# Mutating a nanobody against an Entamoeba TLDc protein

A tyrosine on one of the target's strands marks this binding site. Together with nearby leucines, a valine and a threonine, it forms a largely nonpolar patch, flanked by charged and polar residues. The target is a TLDc domain-containing protein from Entamoeba, and the binder is a 125-residue nanobody.

Target sequence: MTEIKKLQELNKFLVQCTGKNRYNVLFDSNEEELNISNLINKIRDKTGLMVVCKYGEIIFGCYNSNMLSEKDQTLYIDKDKKHFVFIFNTTTNKGEKYQKIDYQNQSLIINNTSKSAKSDSNQTHFLECYGAFILESDSNSKRSQIDYSFPGNYDVKKGVSADIFIGQKFFMYDSLTILEWL

Starting nanobody: QVQLVESGGGSVQAGGSLRLSCAASGYISIDAKFGWFRQAPGKEREGVAALRRLFGAPYYADSVKGRFTVSLDNAKNTVYLQMNSLKPEDTALYYCAADSPVRRRGALGENYDYWGQGTQVTVSA

Modelled complex:
């Protein structure tokens, strides 16, 4: 009963955030390894993409309405007025939505880390919600991280730190899911 | 403490359909995973389909893709396996499985905490 309520409240919150009532699951890290070859053809031509990360009792992520562009083997989204970051606490059943202050910048970046696996590959991140968080691939030995500059990049209330995500900078996510909202 | 009870098995001719049900009782977490497995006589048990409760992400063995559909009714706490276009090769004892909130890769792997007793499906030529 309690878990059913969490699912209902999470769905209600995400529907409210996106203004959409249906989605497809394009990728689930519990079923496939997170790397560019498993991901790229599932998301390349889609709009309304949501990256959903679960760590403990927190579900957080980002939404982008625009289609991915590609340059030099980097996939990215910029100038996305409908982009947002969200944080949902399954203990309290409460969620918050944050808009980017300067939407002209890139909001989502996905790098082909297999091509950057040379001596300088440690400088390249796999998936970045610019100014909010970084999610690393399963083939990358680096840990995922929260960008503690988050309150300067998004419409976060004064005095609130990036601890509102998960209370720490570095983490290994429990799961990563990519949704297509319709 | 979690109990799983399968039903809906039976005999059907090739090309037919059956719908299996797996009623779950006890505590099941928001991120639980459910799986369907089958074991034919003289063969090892194999994963058929899986469904993650969070977002309802389904996964299927290649041999059943396009023919079988796994689904979850949260209100009834029941997992279903809709089996269409059945073949004699689908003849097996079908098991429902549920994971605790321990996450793992490979939804079709057999590392599940809870198992049902199985329900027989027989497909005649």
């Amino acid at each position: 009963m309690t878990e059913i309520k969490k699912l209902q409240e999470l769905n209600k919150f995400l529907v409210q955030c996106t203004g959409k009532n249906r989605y497809n699951v394009l990728f689930d890290s519990n079923e496939e390894e997170l790397n560019i070859s498993n991901l790229i053809n599932k998301i390349r031509d889609k709009t309304g993409l949501m990256v959903v990360c679960k760590y403990g009792e927190i579900i957080f992520g980002c939404y982008n309405s625009n289609m991915l562009s590609e340059k030099d083997q980097t996939l990215y989204i910029d100038k996305d007025k409908k982009h947002f970051v969200f944080i949902f606490n399954t203990t309290t059943n409460k969620g918050e939505k944050y808009q980017k202050i300067d939407y002209q910048n890139q909001s989502l970046i996905i790098n082909n880390t297999s091509k950057s696996a040379k001596s300088d590959s440690n400088q390249t991140h796999f998936l970045e919600c610019y100014g909010a968080f970084i999610l690393e691939s399963d083939s990358n030995s680096k840990r995922s991280q929260i960008d503690y500059s988050f309150p300067g990049n998004y419409d976060v209330k004064k005095g609130v730190s990036a601890d509102i995500f998960i209370g720490q900078k570095f983490f290994m996510y429990d799961s990563l899911t990519i949704l297509e909202w319709l | 403490q979690v109990q799983l009870v399968e039903s809906g098995g039976g005999s059907v001719q090739a090309g037919g359909s059956l719908r299996l049900s797996c009623a779950a009782s006890g505590y099941i977490s928001i991120d639980a995973k459910f799986g369907w497995f089958r074991q034919a006589p003289g063969k090892e048990r194999e994963g058929v389909a899986a469904l993650r409760r969070l977002f309802g992400a389904p996964y299927y063995a290649d041999s059943v893709k396009g023919r079988f559909t796994v689904s979850l009714d949260n209100a009834k706490n029941t997992v279903y396996l809709q089996m269409n276009s059945l073949k004699p090769e689908d003849t097996a004892l079908y098991y429902c499985a549920a994971d605790s909130p321990v996450r793992r890769r490979g939804a079709l792997g057999e590392n599940y905490d809870y198992w049902g007793q199985g329900t027989q499906v027989t497909v005649s030529a």

Numbering runs sequentially along each chain and follows no antibody scheme. Every structure here, and every gain, loss or tie, is a computational estimate rather than a measurement.

At the start, the binder's F55, in CDR2, lies against that tyrosine, Y23, and the target's L10, L14, V52, T177 and L179. The binder's R52 forms a salt bridge with target D28 and hydrogen bonds with target S175 and T177. CDR1 meets the target's N-terminal helix, while CDR3 reaches its loops. Each design is made from the incumbent, the best so far, and compared with it.

Design 1. Carrying L54→G, the binder forms a predicted interaction far weaker than that of the incumbent. The binder's L54, in CDR2, rests against target I59, and with glycine there is no reliable bound structure to inspect. Glycine removes the nonpolar side chain and loosens the backbone beside binder F55, and either effect could be responsible. The starting nanobody remains the incumbent.

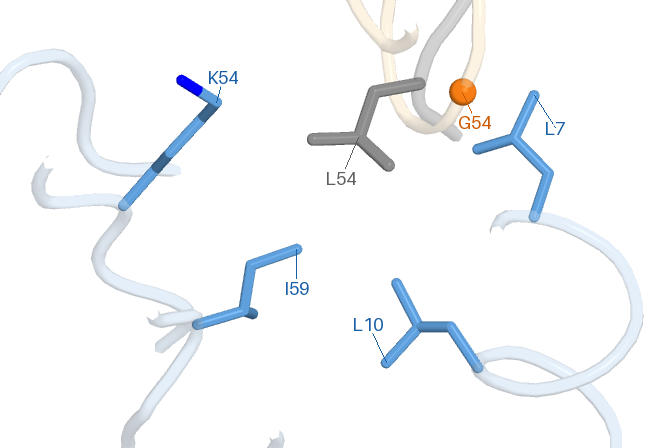
L54→G is shown with target L7, L10, K54 and I59, with the old side chain gray, the new one orange and the target's residues blue. Only one of the repeated predictions is pictured each time, with dashes for its possible hydrogen bonds; the description keeps to bonds found in a majority of the models.

Design 2. According to the structural model, Y27→W + D31→H + A57→S + Y59→I greatly decreases binding. In the incumbent, Y27 hydrogen-bonds to target E3, D31 forms a salt bridge with target K54, and A57 and Y59 touch target V25 and E31, respectively. Histidine gives up the negative charge that suits the lysine, but with four mutations and no trustworthy placement of the variant, the cause stays open. None is kept.

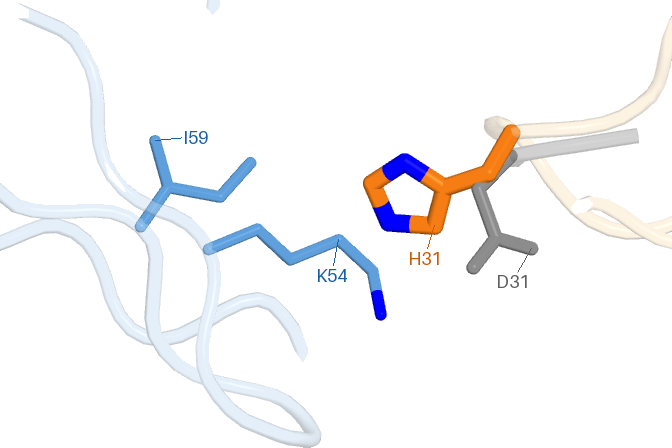
D31→H is shown beside target K54 and I59.

Design 3. Predicted affinity class for L54→V: severely compromised. Leucine's contact with target I59 gives way to an uncertain binding geometry. Valine is still nonpolar, but it is shorter and branches next to the backbone, which suggests that this position needs reach or shape as well as hydrophobicity. Leucine stays.

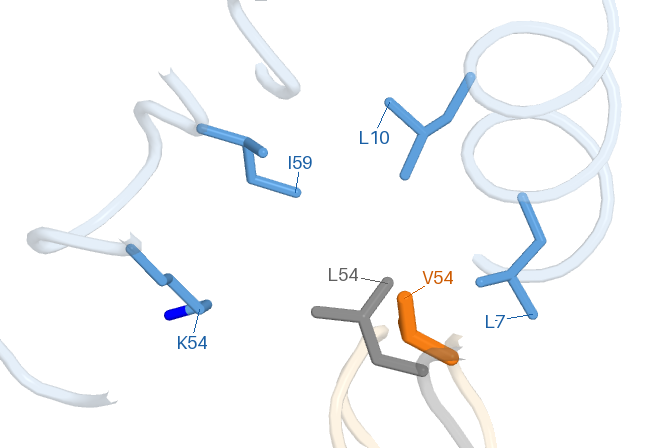
L54→V appears among target L7, L10, K54 and I59.

Design 4. For I30→L + D31→E + F55→V + Y59→L, the computed verdict is a large loss. The incumbent's I30 lies on K6 and L7 of the target helix, and D31 and Y59 meet target K54 and E31. The variant cannot be placed with confidence. Valine would probably leave much of the patch under F55 uncovered, though that mutation is not tested alone. The set is discarded.

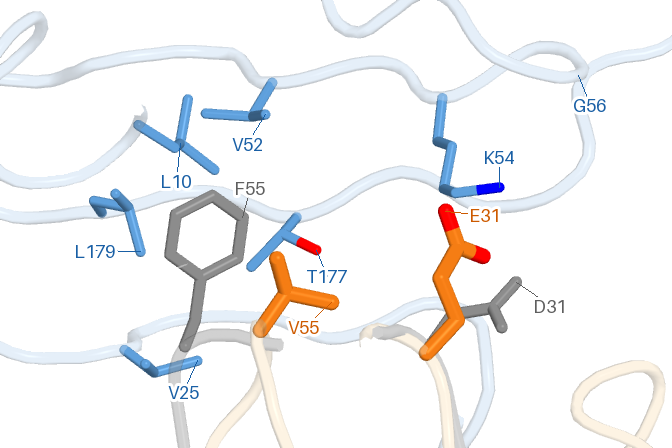
F55→V and D31→E are overlaid on the earlier design's pose, near target L10, V25, V52, K54, T177 and L179.

Design 5. So, S29→N + I30→R + F55→I + R105→Q versus the incumbent: the variant is predicted to bind far more weakly, and is dropped. No dependable complex emerges, so we can reason only from the old contacts. Arginine at 30 would bring positive charge near target K6, isoleucine lacks the broad ring of F55, and glutamine cannot keep R105's salt bridge to target D138. The binder's S29 only grazes target E3.

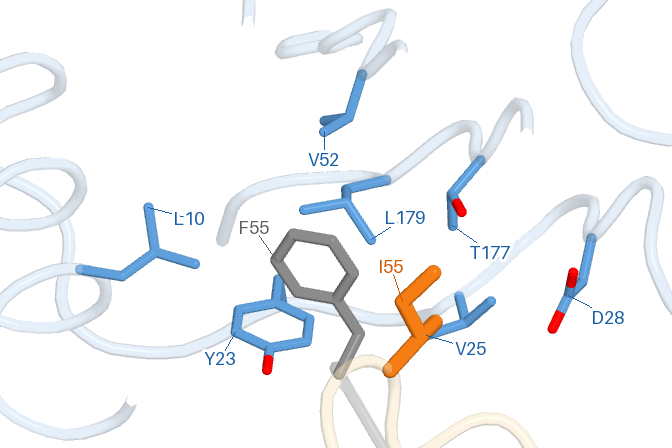
F55→I is overlaid on the earlier design's pose, among target L10, Y23, V52, T177 and L179.

Design 6. For the binder in complex with the target, D31→P + A57→L + Y59→K + R103→N is modelled as a strongly affinity-reducing change. The original residues contact target K54, V25, E31 and D174, respectively, and the new contacts are unresolved. Lysine might suit the acidic E31, but proline removes a salt bridge and constrains CDR1. These effects cannot be separated, and the incumbent stands.

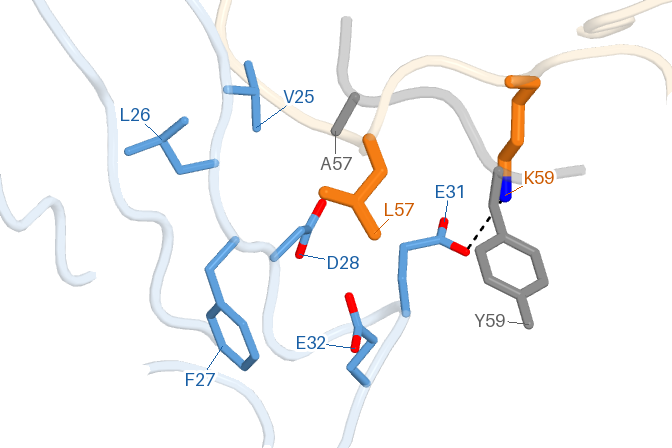
A57→L and Y59→K are drawn with target V25, L26, F27, D28, E31 and E32.

Design 7. Carrying D31→Q, the binder is expected to hold the target more weakly than the incumbent does. Glutamine still lies against target K54 but, being neutral, forms no salt bridge. The hydrogen bonds from binder Y27 to target E3 and from binder R52 to target S175 also go, as does F55's contact with target T177, while the backbone of binder I30 gains a bond to E3. The lost charge is the simplest explanation, and aspartate is retained.

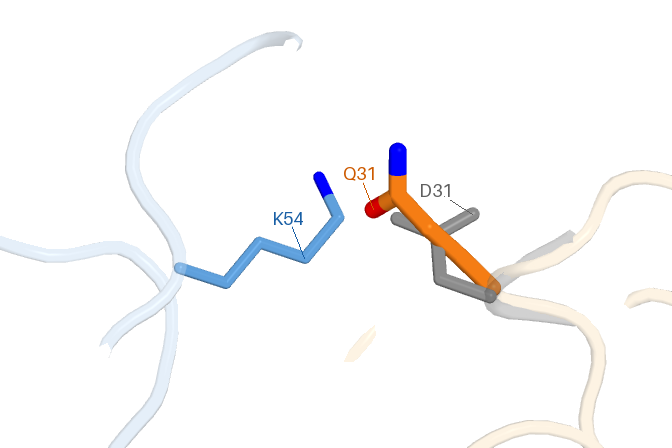
D31→Q is shown next to target K54.

Design 8. In the structural model, A57→P decreases binding. Proline touches target V25 just as alanine does, so the local contact does not explain the result. Elsewhere, the binder's I30 backbone replaces Y27 in bonding to target E3, and binder R103 leaves target D174. Proline may distort CDR2 enough to shift the fit, and it is not adopted.

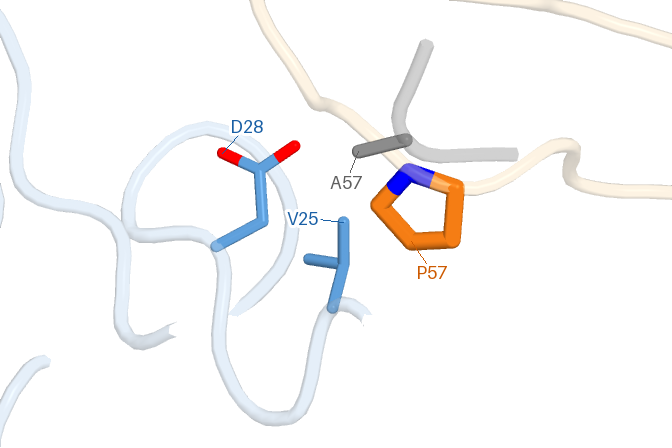
A57→P is shown with target V25 and D28.

Design 9. Predicted affinity class for V102→A: improved. In CDR3, valine has no steady contact with the target, and alanine only brushes target N30. New hydrogen bonds run from the binder's backbone at F55 and A107 to target Y23 and E31, respectively, although R103 loses its contact with target D174. The benefit seems indirect, perhaps because a smaller side chain lets the loop settle differently. This design becomes the incumbent.

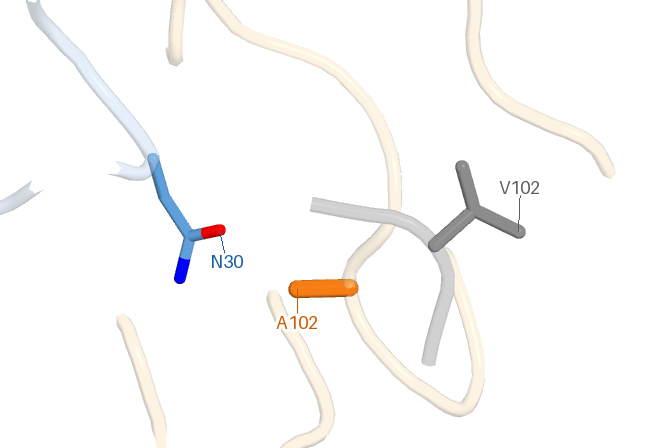
V102→A is shown near target N30, with the two binders superimposed.

Design 10. The computed verdict on I28→M + R52→P + F55→W + R105→L is a heavy loss, and the bound arrangement is uncertain. The incumbent's I28 and R105 make only glancing contacts, so suspicion falls on CDR2. Proline cannot reproduce R52's bonds to target D28, S175 and T177, and tryptophan may be too bulky for the patch around target Y23. Neither idea is tested separately, and the set is dropped.

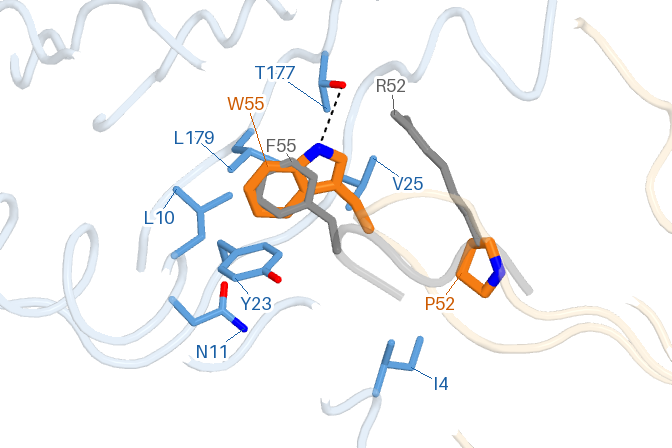
F55→W and R52→P appear with target I4, L10, N11, Y23, V25, T177 and L179.

Design 11. Set against the incumbent, Y27→K + R52→K + A57→W + R105→W is predicted to bind much more weakly. The model finds no convincing way to seat it. Lysine keeps R52's charge but lacks the branched, planar end with which arginine engages several partners, while tryptophan at 57 may crowd target V25. The replacement of Y27, which bonds to target E3, and of R105 further blurs the cause. Nothing is carried forward.

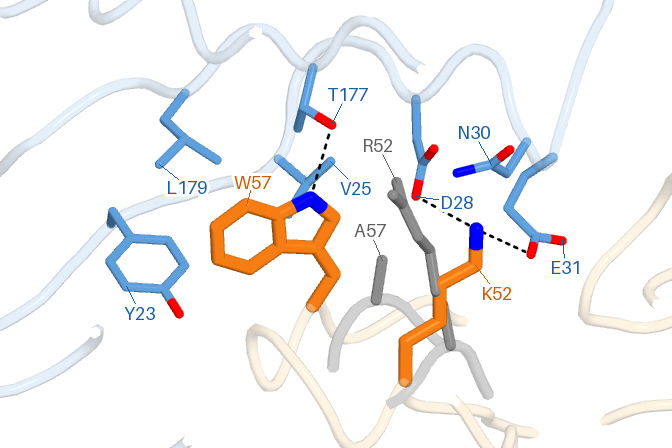
A57→W and R52→K are drawn with target Y23, V25, D28, N30, E31, T177 and L179.

Design 12. In the modelled complex, R53→Y + L54→S + A57→P is a sharply affinity-reducing change. These CDR2 positions originally meet target L7, the surface around target I59, and target V25, and the variant's contacts cannot be read reliably. A small polar serine probably suits position 54 poorly, and proline at 57 is already unfavorable alone. The tyrosine's effect is unknown, and the incumbent holds.

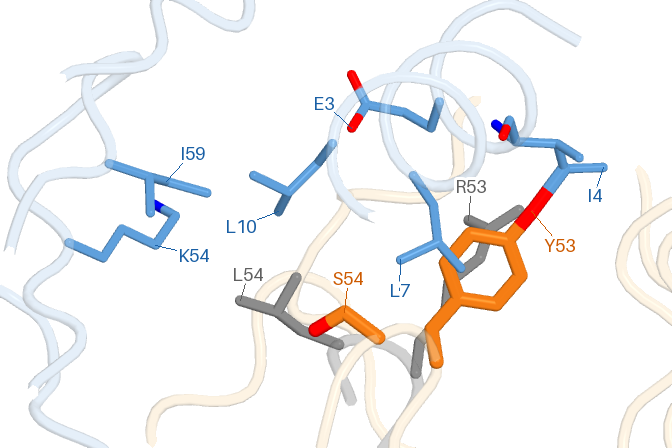
R53→Y and L54→S are shown with target E3, I4, L7, L10, K54 and I59.

Design 13. Carrying I28→T + K33→V + P101→K + E110→D, the binder forms a stronger predicted interaction than the incumbent does. The mutated residues explain little: before and after, positions 28 and 33 merely skim the target, and 101 and 110 make no steady contact. However, binder R104 gains a hydrogen bond to target Y173, and the I30 backbone takes over from Y27 in bonding to target E3. A loop adjustment is plausible, though no single mutation can be credited. All four enter the incumbent.

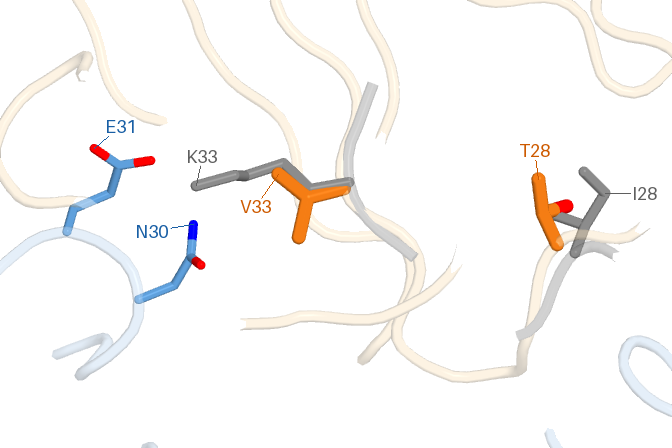
K33→V and I28→T are shown with target N30 and E31.

Design 14. According to the model, L54→I decreases binding. Where leucine contacts target I59, isoleucine leans on target L7 and L10. CDR3 also loses two hydrogen bonds, from R104 to target Y173 and from the G106 backbone to that of target N30. Since the two side chains are isomers, this result, along with those for glycine and valine, points to a preference for leucine's particular shape. Leucine is kept.

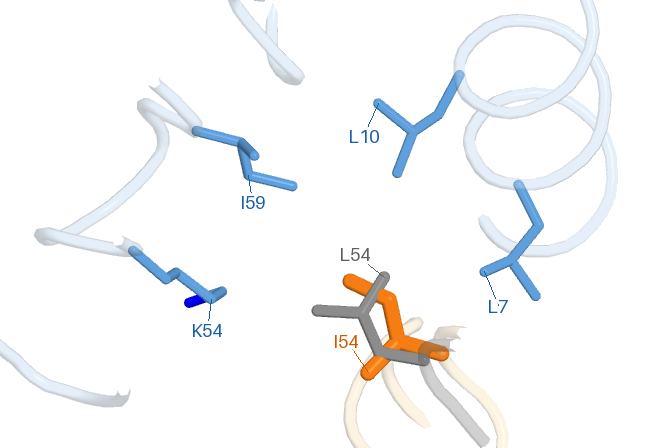
L54→I is drawn among target L7, L10, K54 and I59.

Design 15. For T28→I + K101→P + A102→V + G109→S, the computed verdict is roughly neutral, so the incumbent stays. These positions touch the target lightly at most. The binder's R52 trades its hydrogen bonds to target S175 and T177 for contact with target N30 and a salt bridge to target E31, which may compensate, while F55 loses target L14. Valine returns at 102 with no clear net cost, so alanine's advantage may depend on its surroundings.

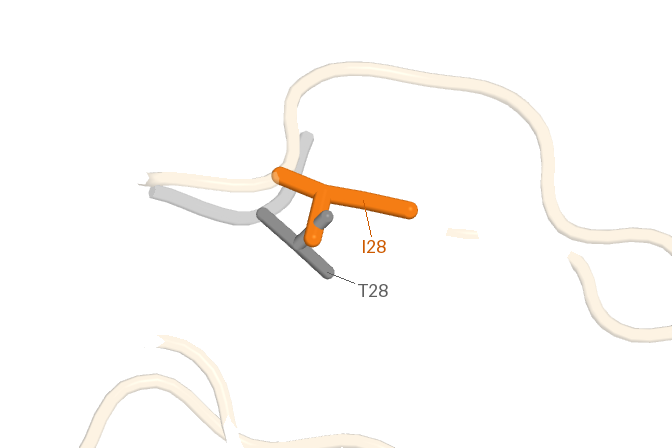
T28→I is shown with no target residue close enough to draw.

Design 16. So, S29→D + R52→T + F55→L + R104→W versus the incumbent: the variant is expected to bind far more weakly. Its position on the target is unresolved. The mutations remove the arginines that pair with target D28 and D138, take the aromatic ring off the nonpolar patch and add an acid near target E3. Any of these could contribute, and none is kept.

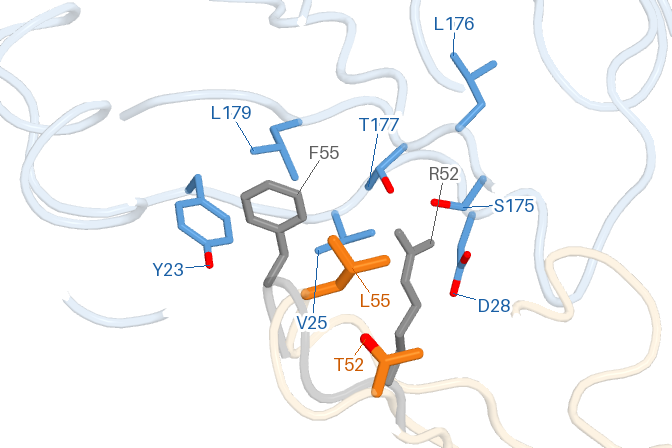
F55→L and R52→T are overlaid on the earlier design's pose, with target Y23, V25, D28, S175, T177 and L179.

Design 17. For the bound nanobody, A57→I + D99→A + R103→K is predicted to be an affinity-enhancing change. Isoleucine keeps alanine's contact with target V25 and extends to target D28. Position 99 still has no steady contact, and lysine at 103 brushes target S29 and D174 as well as N30. The binder's I30, R53 and Y59 gain contacts with target T90, E3 and D28, respectively, while F55 loses target L14 and R104 its hydrogen bond to target Y173. Fuller packing at 57 is a reasonable but unisolated explanation. All three mutations are kept.

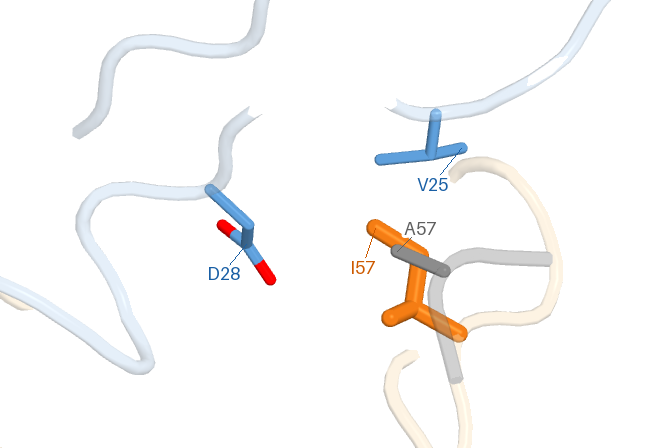
A57→I is shown beside target V25 and D28.

Design 17 is the best overall and is predicted to bind far better than the start. It carries I28→T + K33→V + A57→I + D99→A + P101→K + V102→A + R103→K + E110→D.

Final nanobody: QVQLVESGGGSVQAGGSLRLSCAASGYTSIDAVFGWFRQAPGKEREGVAALRRLFGIPYYADSVKGRFTVSLDNAKNTVYLQMNSLKPEDTALYYCAAASKAKRRGALGDNYDYWGQGTQVTVSA

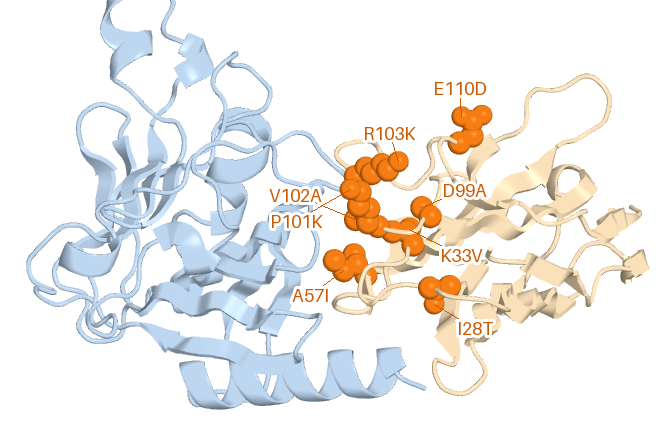
The whole final complex is shown with the target pale blue, the binder pale orange and the side chains that differ from the start as orange spheres.

The predictions favor an interface built around CDR2. In the confidently modelled final complex, the binder's F55 covers target Y23, V52, T177 and L179, its R52 bonds to target D28, S175 and T177, and its L54 meets target I59. The case for leucine rests on single mutations. That for phenylalanine and arginine is less direct, since their replacements always come with other changes. Isoleucine fits at 57, over target V25, and Y59 offers hydrogen bonds to target D28 and N30.

Around this core, the favored designs keep a nonpolar I30 against the target helix and an aspartate at 31 beside target K54, although the final model shows that pair touching without a salt bridge. CDR3 presents positive charge to acidic loops, with K101 pairing with target D174 and R104 with target D138, while the small A102 and A107 lie against target N30.

The predictions argue against shortening or rebranching L54, swapping D31 for a neutral side chain, placing proline at 57, or making combined changes that remove R52 or F55. Every predicted gain leaves the binder's residues 52 to 55 intact and adjusts the positions around them.